Q: The target is a restriction endonuclease from Bacteroidetes bacterium 4572_128: MEKKSYIFSEISFKILNEIAYFDQVWSREIFKEWFNFQYEINEYDEKFLKELIKINEYRMDFYSELQLSLHFISPFLSRVGLNTKYFSSWFETKLQGIINGYKLKGNLDFMLASGKLKPEIPYFFIQEFKKSAPIPKHPRGQLFAQMAVAIENNKINKIRGAYNIGRFWFFVVLEKIGVSKYQYHESKAFDSLDIEHLKQIFIILKSVKHKYCKL

The starting nanobody is: QVQLQESGGGLVQAGGSLRLSCAASGRTFILKTMGWFRQAPGKEREFVAAIYLEIGLTYDADSVKGRFAISRDNAKNTVYLQMNSLKPEDTAVYYCAAARQYADEFDPEDFDYWGQGTQVTVSS

The two are predicted to dock like this:
């Protein structure tokens, strides 16, 4: 009997756990190679980051999802420079796959992937959500389902991602540990209106760029 | 697993104040939302207040807005419900609840873990 189909945007944690086994684990080691990347932010990038905060800090908590993306996230990601000859940033890209007999599909907010005319091999995902109460979407369920689909479609065992809730960023590693079994690791919250945290986010994303810029 | 332990309930005069506490223990790093529900005799369990743990955003039910405030002690995995200007209709068993996800409608079904409850009685 064919199992149900889901659109990513409707995947709550209840639905996620219907689809497959997902367990949160704690490991400082999984983030060390990612977060310990050595990078010195130059004076111009630091000035840009400080001004980005200054321009946005009074209104950010009131932004719509599109305002947050256009006013803050997109300029920030553009400064990181995730568009290269080896891979590109892709927006509103369709993804689909099958996990444990469930068909999952929908659009992605942001994906870092190889390819010229369309994304081919995914490297990193970001799921953006506005800070409003109550939170109207399932930011973690959507992201984890997308990351699991990428794991299965590309026959890999590990993938990185992030999600925001307004100004707060969370970094995630999803690992396949068996058939329809996954574990995930989550970072602490990073407040993008805190200059020291924003510098850390910048370096974390530079690390993703460095990892996949190599040829 | 996660265990929740409420404290701070009791008898109070109308217009008075109480502060409820809920301590979480066990695998608390999995929790994203904590909150308070209450249930009066013969009624359905109803939402009172919630907090998204890492981001600190709070929500209050309309019936308690301006009178109750939820807060968190990050160091102790404890949330508090400060209840001011108490009314006889606030009389209920108050339950601490916690969820592994960001609860979006605050239905009881969105919460994975529950405390045993603590009685609050407001005399006229």
């Amino acid at each position: 009997m064919e199992k149900k189909s889901y659109i990513f945007s409707e995947i709550s944690f209840k639905i996620l756990n219907e689809i497959a086994y997902f367990d949160q684990v704690w490991s400082r080691e999984i983030f060390k190679e990612w977060f310990n990347f050595q990078y010195e932010i130059n004076e111009y990038d630091e000035k840009f980051l400080k001004e980005l905060i200054k321009i946005n800090e009074y209104r950010m908590d009131f932004y719509s999802e599109l305002q947050l993306s256009l006013h803050f996230i997109s300029p920030f990601l553009s400064r990181v420079g995730l568009n290269t000859k080896y891979f590109s940033s892709w927006f509103e890209t369709k993804l689909q796959g099958i996990i444990n007999g469930y068909k999952l599909k929908g659009n992605l907010d942001f994906m870092l992937a190889s390819g010229k005319l369309k994304p081919e091999i995914p490297y990193f995902f970001i799921q953006e959500f506005k800070k409003s109460a109550p939170i109207p979407k399932h930011p973690r369920g959507q992201l984890f389902a997308q990351m699991a689909v990428a794991i299965e479609n590309n026959k890999i065992n590990k993938i990185r991602g992030a999600y925001n809730i307004g100004r707060f960023w969370f970094f995630v590693v999803l690992e396949k540990i068996g058939v329809s079994k996954y574990q995930y690791h989550e970072s602490k919250a990073f407040d993008s209106l805190d200059i020291e945290h924003l510098k850390q986010i910048f370096i974390i994303l530079k690390s993703v760029k460095h990892k996949y810029c190599k040829l | 697993q996660v265990q929740l332990q409420e404290s701070g309930g009791g008898l109070v005069q109308a217009g008075g104040s109480l502060r409820l506490s809920c301590a979480a223990s066990g695998r608390t790093f999995i929790l994203k939302t904590m909150g308070w529900f209450r249930q009066a005799p013969g009624k359905e369990r109803e939402f009172v207040a919630a907090i998204y743990l890492e981001i600190g955003l709070t929500y209050d039910a309309d019936s308690v807005k301006g009178r109750f405030a939820i807060s968190r002690d990050n160091a102790k995995n404890t949330v508090y419900l400060q209840m001011n200007s108490l009314k006889p209709e606030d009389t209920a068993v108050y339950y601490c609840a916690a969820a592994r996800q960001y609860a979006d409608e605050f239905d009881p079904e969105d919460f994975d873990y529950w405390g045993q409850g603590t009685q609050v009685t407001v005399s006229s």

A: All structures and binding outcomes here are computed by a model, not measured.

Q: Numbering each chain sequentially, what do binder substitutions I30Y, K32M and Y102M do?

A: Binder I30 touches target Q24, K32 pairs with target E186 beside R140, and Y102 lies against target I135, P139, R140, Y163 and I165. Predicted binding is about unchanged, so the start remains the incumbent. In a shifted pose, Y30 meets target W26, M32 grazes it, and M102 touches target F170 and makes a backbone hydrogen bond with R140. New contacts may offset those lost.

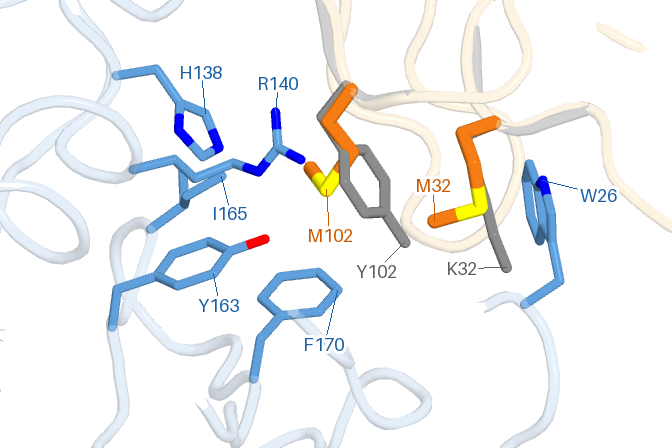
Y102M and K32M near target W26, R140 and F170, with old side chains gray, new ones orange and target residues blue. The close-ups each come from a single predicted structure, whose polar contacts are dashed; the description keeps to bonds found in a majority of the models.

Q: What about I30T, I55A and Y102T?

A: Besides I30 and Y102, this replaces I55, which rests on target I165, F168 and F170. The design is predicted to bind more weakly. No reliable pose emerges, but smaller side chains plausibly leave that hydrophobic patch underfilled.

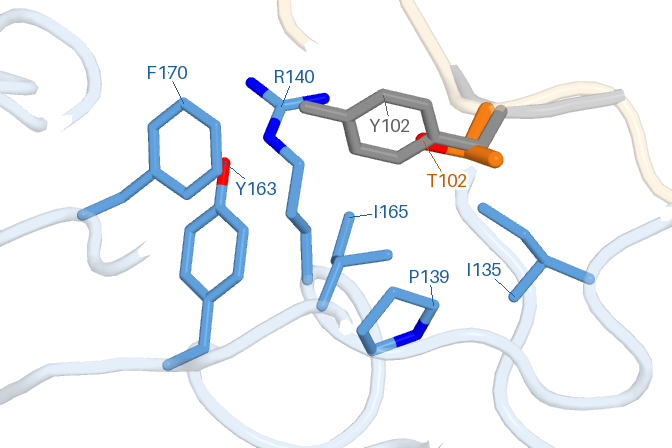
Y102T overlaid on the incumbent's pose, near target I135, Y163 and I165.

Q: And I30S, I55K and Y59M?

A: Binder Y59 lies on target A133 and P134, while I30 meets target Q24 and I55 the hydrophobic patch. This is a far poorer predicted binder, with no dependable placement. Burying lysine's charge could be costly, though that substitution is not isolated.

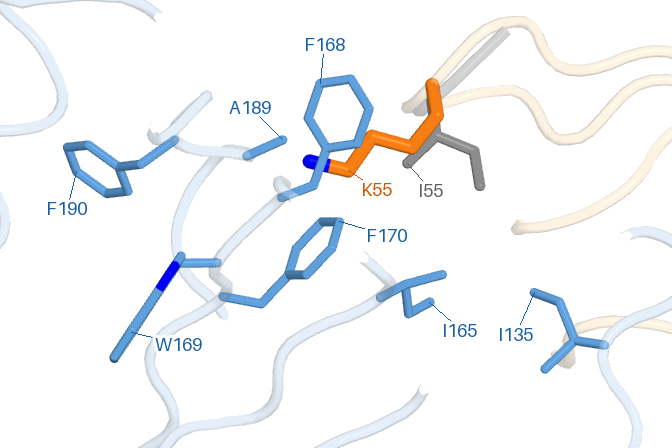
I55K overlaid near target I165, F168 and F170.

Q: How do I55Y, L57R and F106Y fare?

A: Near I55, binder L57 runs along target K131, S132 and A133; F106 touches target P134. The design comes out far behind in the prediction, its pose uncertain. Tyrosine might crowd the patch, and arginine might repel target K131.

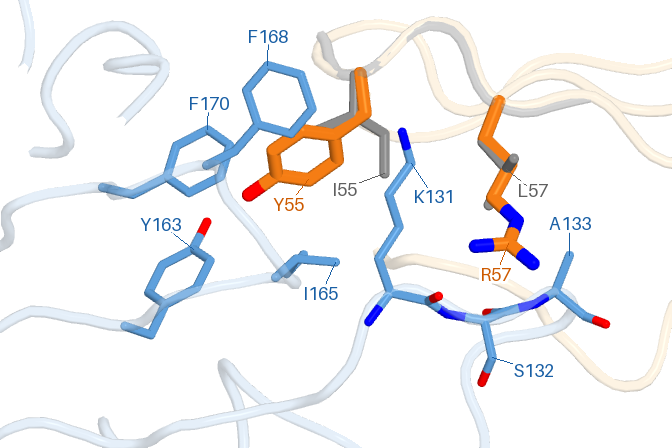
I55Y and L57R overlaid near target K131, F168 and F170.

Q: What follows from I30S, Y59I and D104F?

A: I30 and Y59 have the contacts described, while D104 only grazes target P134, I135 and H138. This is expected to be a much weaker binder. Without a trustworthy pose the cause is unclear, though losing Y59's ring may contribute.

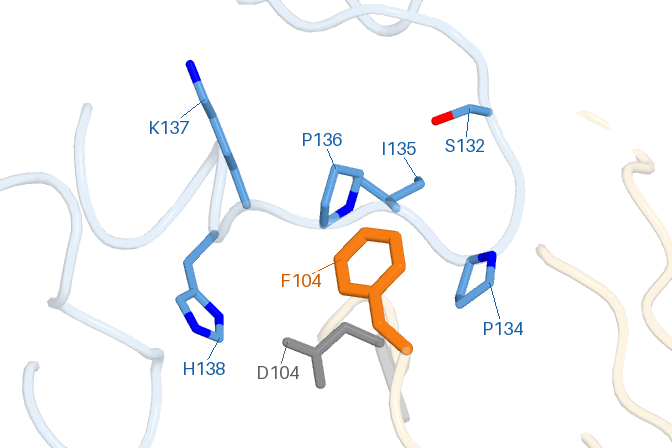
D104F overlaid near target P134, I135 and H138.

Q: What about F29N, E54D and R100K?

A: F29 touches target Q24 and W26, E54 touches target F170 and A189, and R100 makes a backbone hydrogen bond with target R140. The prediction is roughly level, and the incumbent stays. The pose shifts: N29 has no lasting contact, D54 hydrogen-bonds to target A189's backbone, and K100 brushes target Q24 and W26. Repacking of binder Y52, I55 and L57 may compensate.

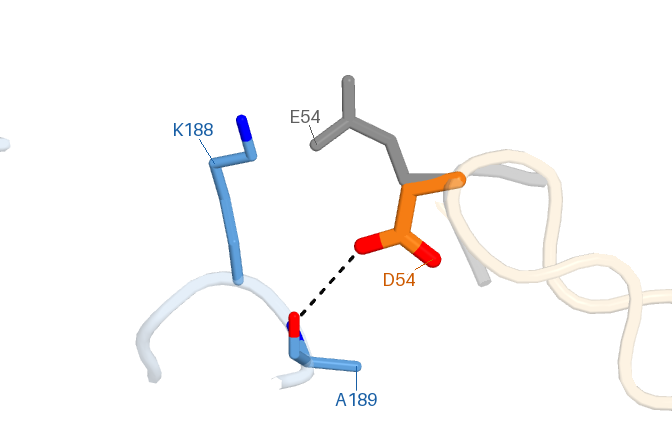
E54D beside target K188 and A189.

Q: And K32I, Y52R and Y59L?

A: Besides K32 and Y59, this replaces Y52, which rests against target I135 and hydrogen-bonds to its backbone. The combination is predicted to diminish binding sharply. Its placement is unresolved; removing both that bond and K32's salt bridge may be too costly.

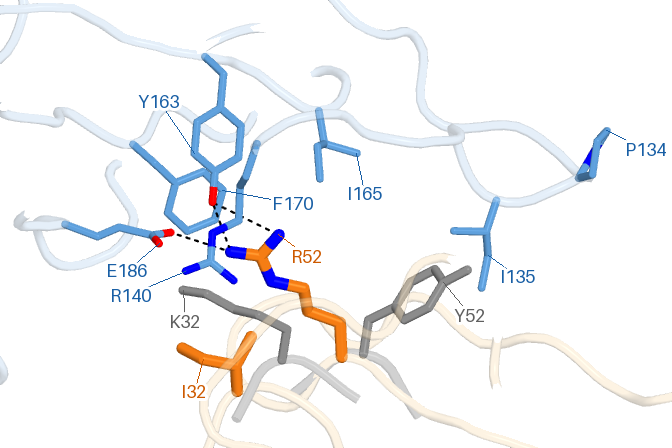
Y52R and K32I near target I135, R140 and E186.

Q: What do F29Y, L57W and Y102W do?

A: F29 sits at target Q24 and W26, L57 along target K131 to A133, and Y102 amid target I135, R140 and their neighbors. The design is predicted to bind more tightly and becomes the incumbent. Y29 keeps target W26, and W57 reaches target K131, I135, I165 and F168. W102 contacts target I135, R140, I165 and F170 and hydrogen-bonds to Y163, while binder Q101 gains a hydrogen bond to target R140. Larger rings probably cover the hydrophobic patch better, though no substitution earns individual credit.

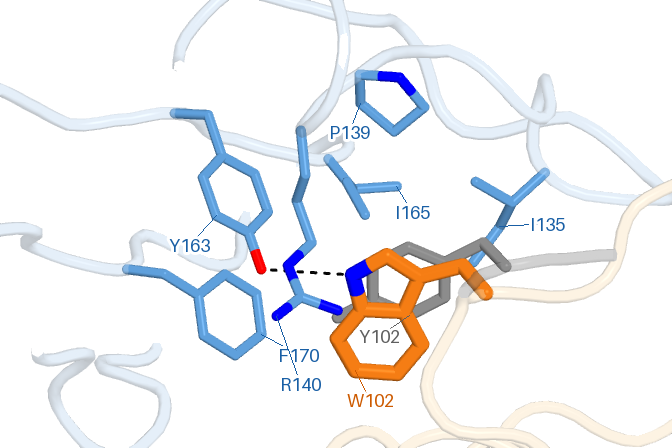
Y102W among target I135, R140, Y163, I165 and F170.

Q: From there, what about I30N, E54S and W57E?

A: I30 touches target Q24, E54 now skims target F170, K188 and A189, and W57 borders the patch. This is a much poorer predicted binder, without a credible pose. Glutamate probably cannot replace tryptophan's broad nonpolar surface, even beside target K131.

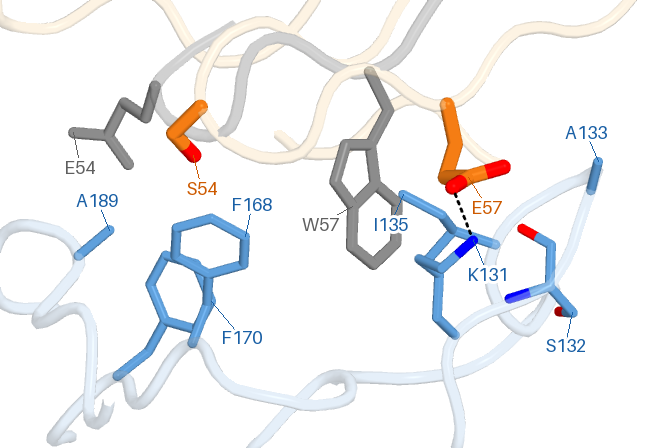
W57E and E54S near target K131, F168 and A189.

Q: And Y29F, W57Y and A103L?

A: Y29 rests on target W26, W57 spans target K131 and the patch, and A103 brushes target P134 and I135. Predicted binding hardly moves, leaving the incumbent in place. F29 touches target Q24, V25 and W26, Y57 keeps target K131 and F168, and L103 stays peripheral. Another aromatic ring may suffice at 57.

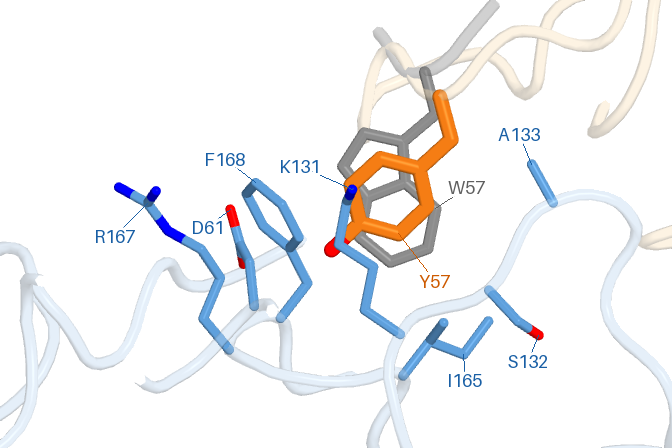
W57Y near target K131, I165 and F168.

Q: How do Y29W, K32H and D104N fare?

A: Y29 touches target W26, K32 target R140 and E186, and D104 now target K137. The design is predicted to bind far more weakly. Yet W29 keeps its partner, H32 hydrogen-bonds to both of its own, and N104 touches target K137 and H138. The salt bridge to target E186 and binder Q101's hydrogen bond disappear, but the contacts hardly explain so large a drop.

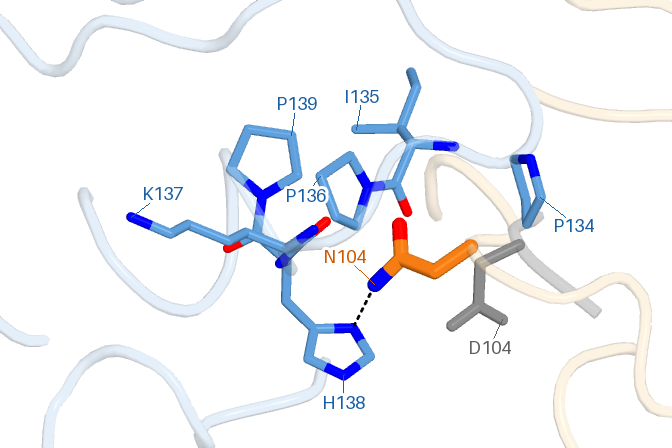
D104N beside target K137 and H138.

Q: What about R27Y, Y29W and I30L?

A: R27 pairs with target D23 and hydrogen-bonds to Q24's backbone; Y29 and I30 touch target W26 and Q24. The prediction is essentially a tie, so the incumbent stands. Y27 loses steady contact, W29 and L30 keep their partners, and binder D110 gains a possibly compensating salt bridge to target K137. Y29W alone now seems an unlikely cause of the previous drop.

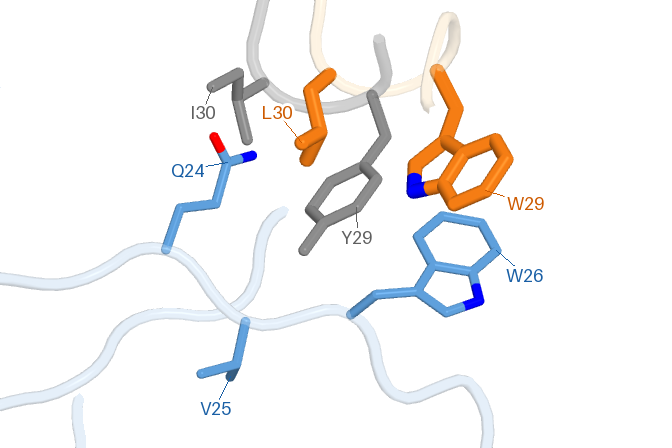
Y29W and I30L beside target Q24, V25 and W26.

Q: And K32Y, D104K and E105D?

A: K32 lies against target R140 and pairs with E186, D104 touches target K137, and E105 has no persistent partner. The design comes out ahead in the prediction and becomes the incumbent. Y32 hydrogen-bonds to target Q24, R140 and E186, K104 meets target P136, and D105 stays free. Binder E54 gains a salt bridge to target K188, while Y59 leaves target P134. Tyrosine may suit this polar cluster by bonding without repelling arginine, although the accompanying substitutions could contribute.

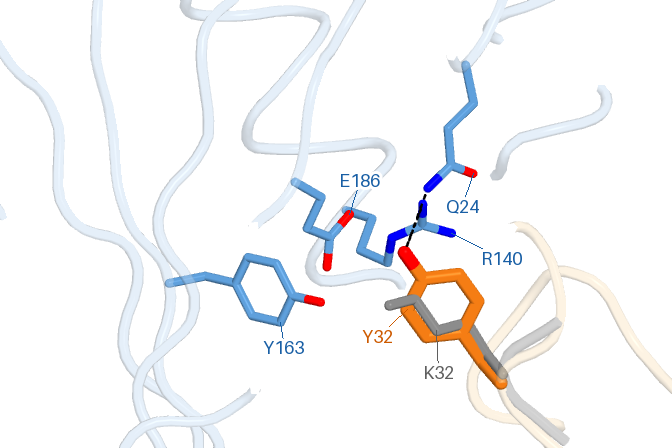
K32Y among target Q24, R140 and E186.

Q: What do Y32I, Y52F and I55A do?

A: Y32 holds that cluster, Y52 bonds to target I135, and I55 covers the patch. This is expected to be a far weaker binder, and its pose is unsettled. Losing both hydroxyls and some hydrophobic bulk is a likely reason.

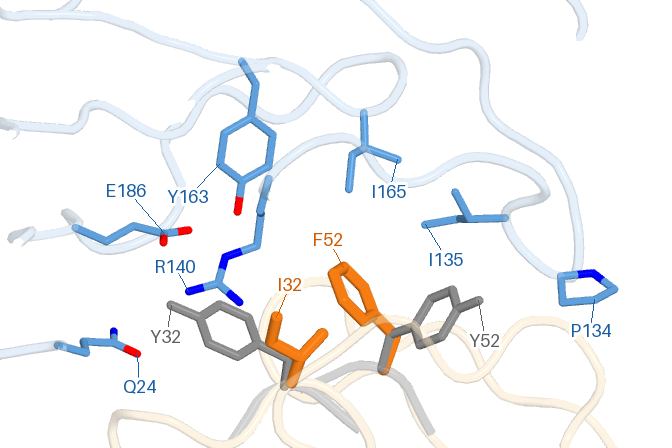
Y32I and Y52F overlaid near target I135, R140 and E186.

Q: And Y32V, Y52L and D105W?

A: Both tyrosines make the hydrogen bonds described, while D105 lacks a stable contact. The combination is predicted to diminish binding greatly. No convincing pose results, perhaps because valine and leucine side chains cannot supply those bonds.

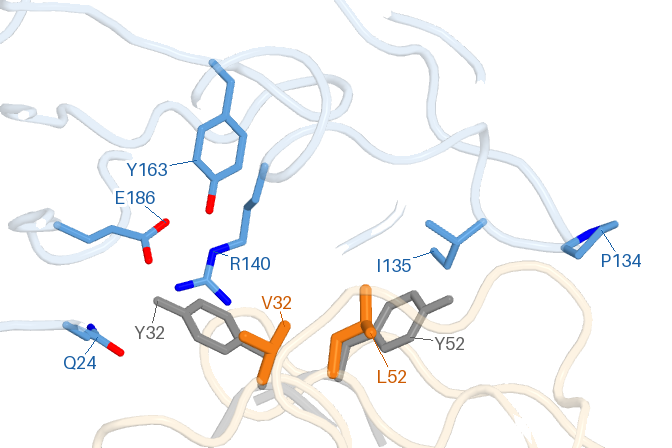
Y32V and Y52L near target Q24, I135 and E186.

Q: Which design leads overall?

A: The one carrying F29Y, K32Y, L57W, Y102W, D104K and E105D is a far better predicted binder than the start, with moderate confidence in its interface: QVQLQESGGGLVQAGGSLRLSCAASGRTYILYTMGWFRQAPGKEREFVAAIYLEIGWTYDADSVKGRFAISRDNAKNTVYLQMNSLKPEDTAVYYCAAARQWAKDFDPEDFDYWGQGTQVTVSS

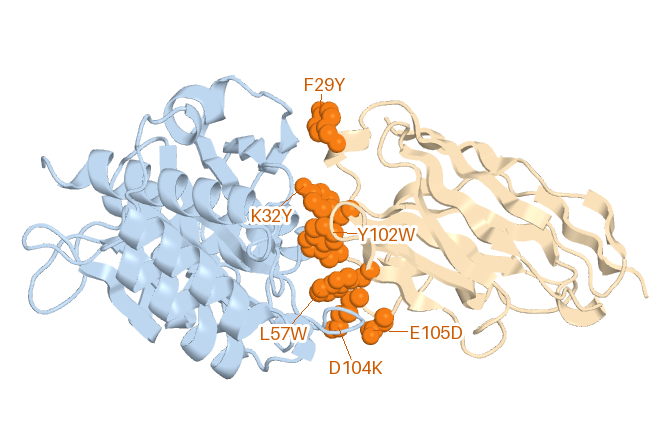
The final complex, with the target pale blue, the binder pale orange and substituted side chains as orange spheres.

Q: What does this target want from a binder?

A: The predictions favor hydrophobic cover over target I165, F168 and F170, supplied by binder I55, W102 and an aromatic residue at 57. They also favor hydrogen-bonding tyrosines: Y32 toward target Q24, R140 and E186, and Y52 toward target I135's backbone, with Y59 along that same target loop. Binder positions 27, 29 and 30 appear more forgiving.

They disfavor charge at binder 55 or 57 and replacing Y52, I55 or Y59. Every design doing so falls behind, although always with other substitutions alongside.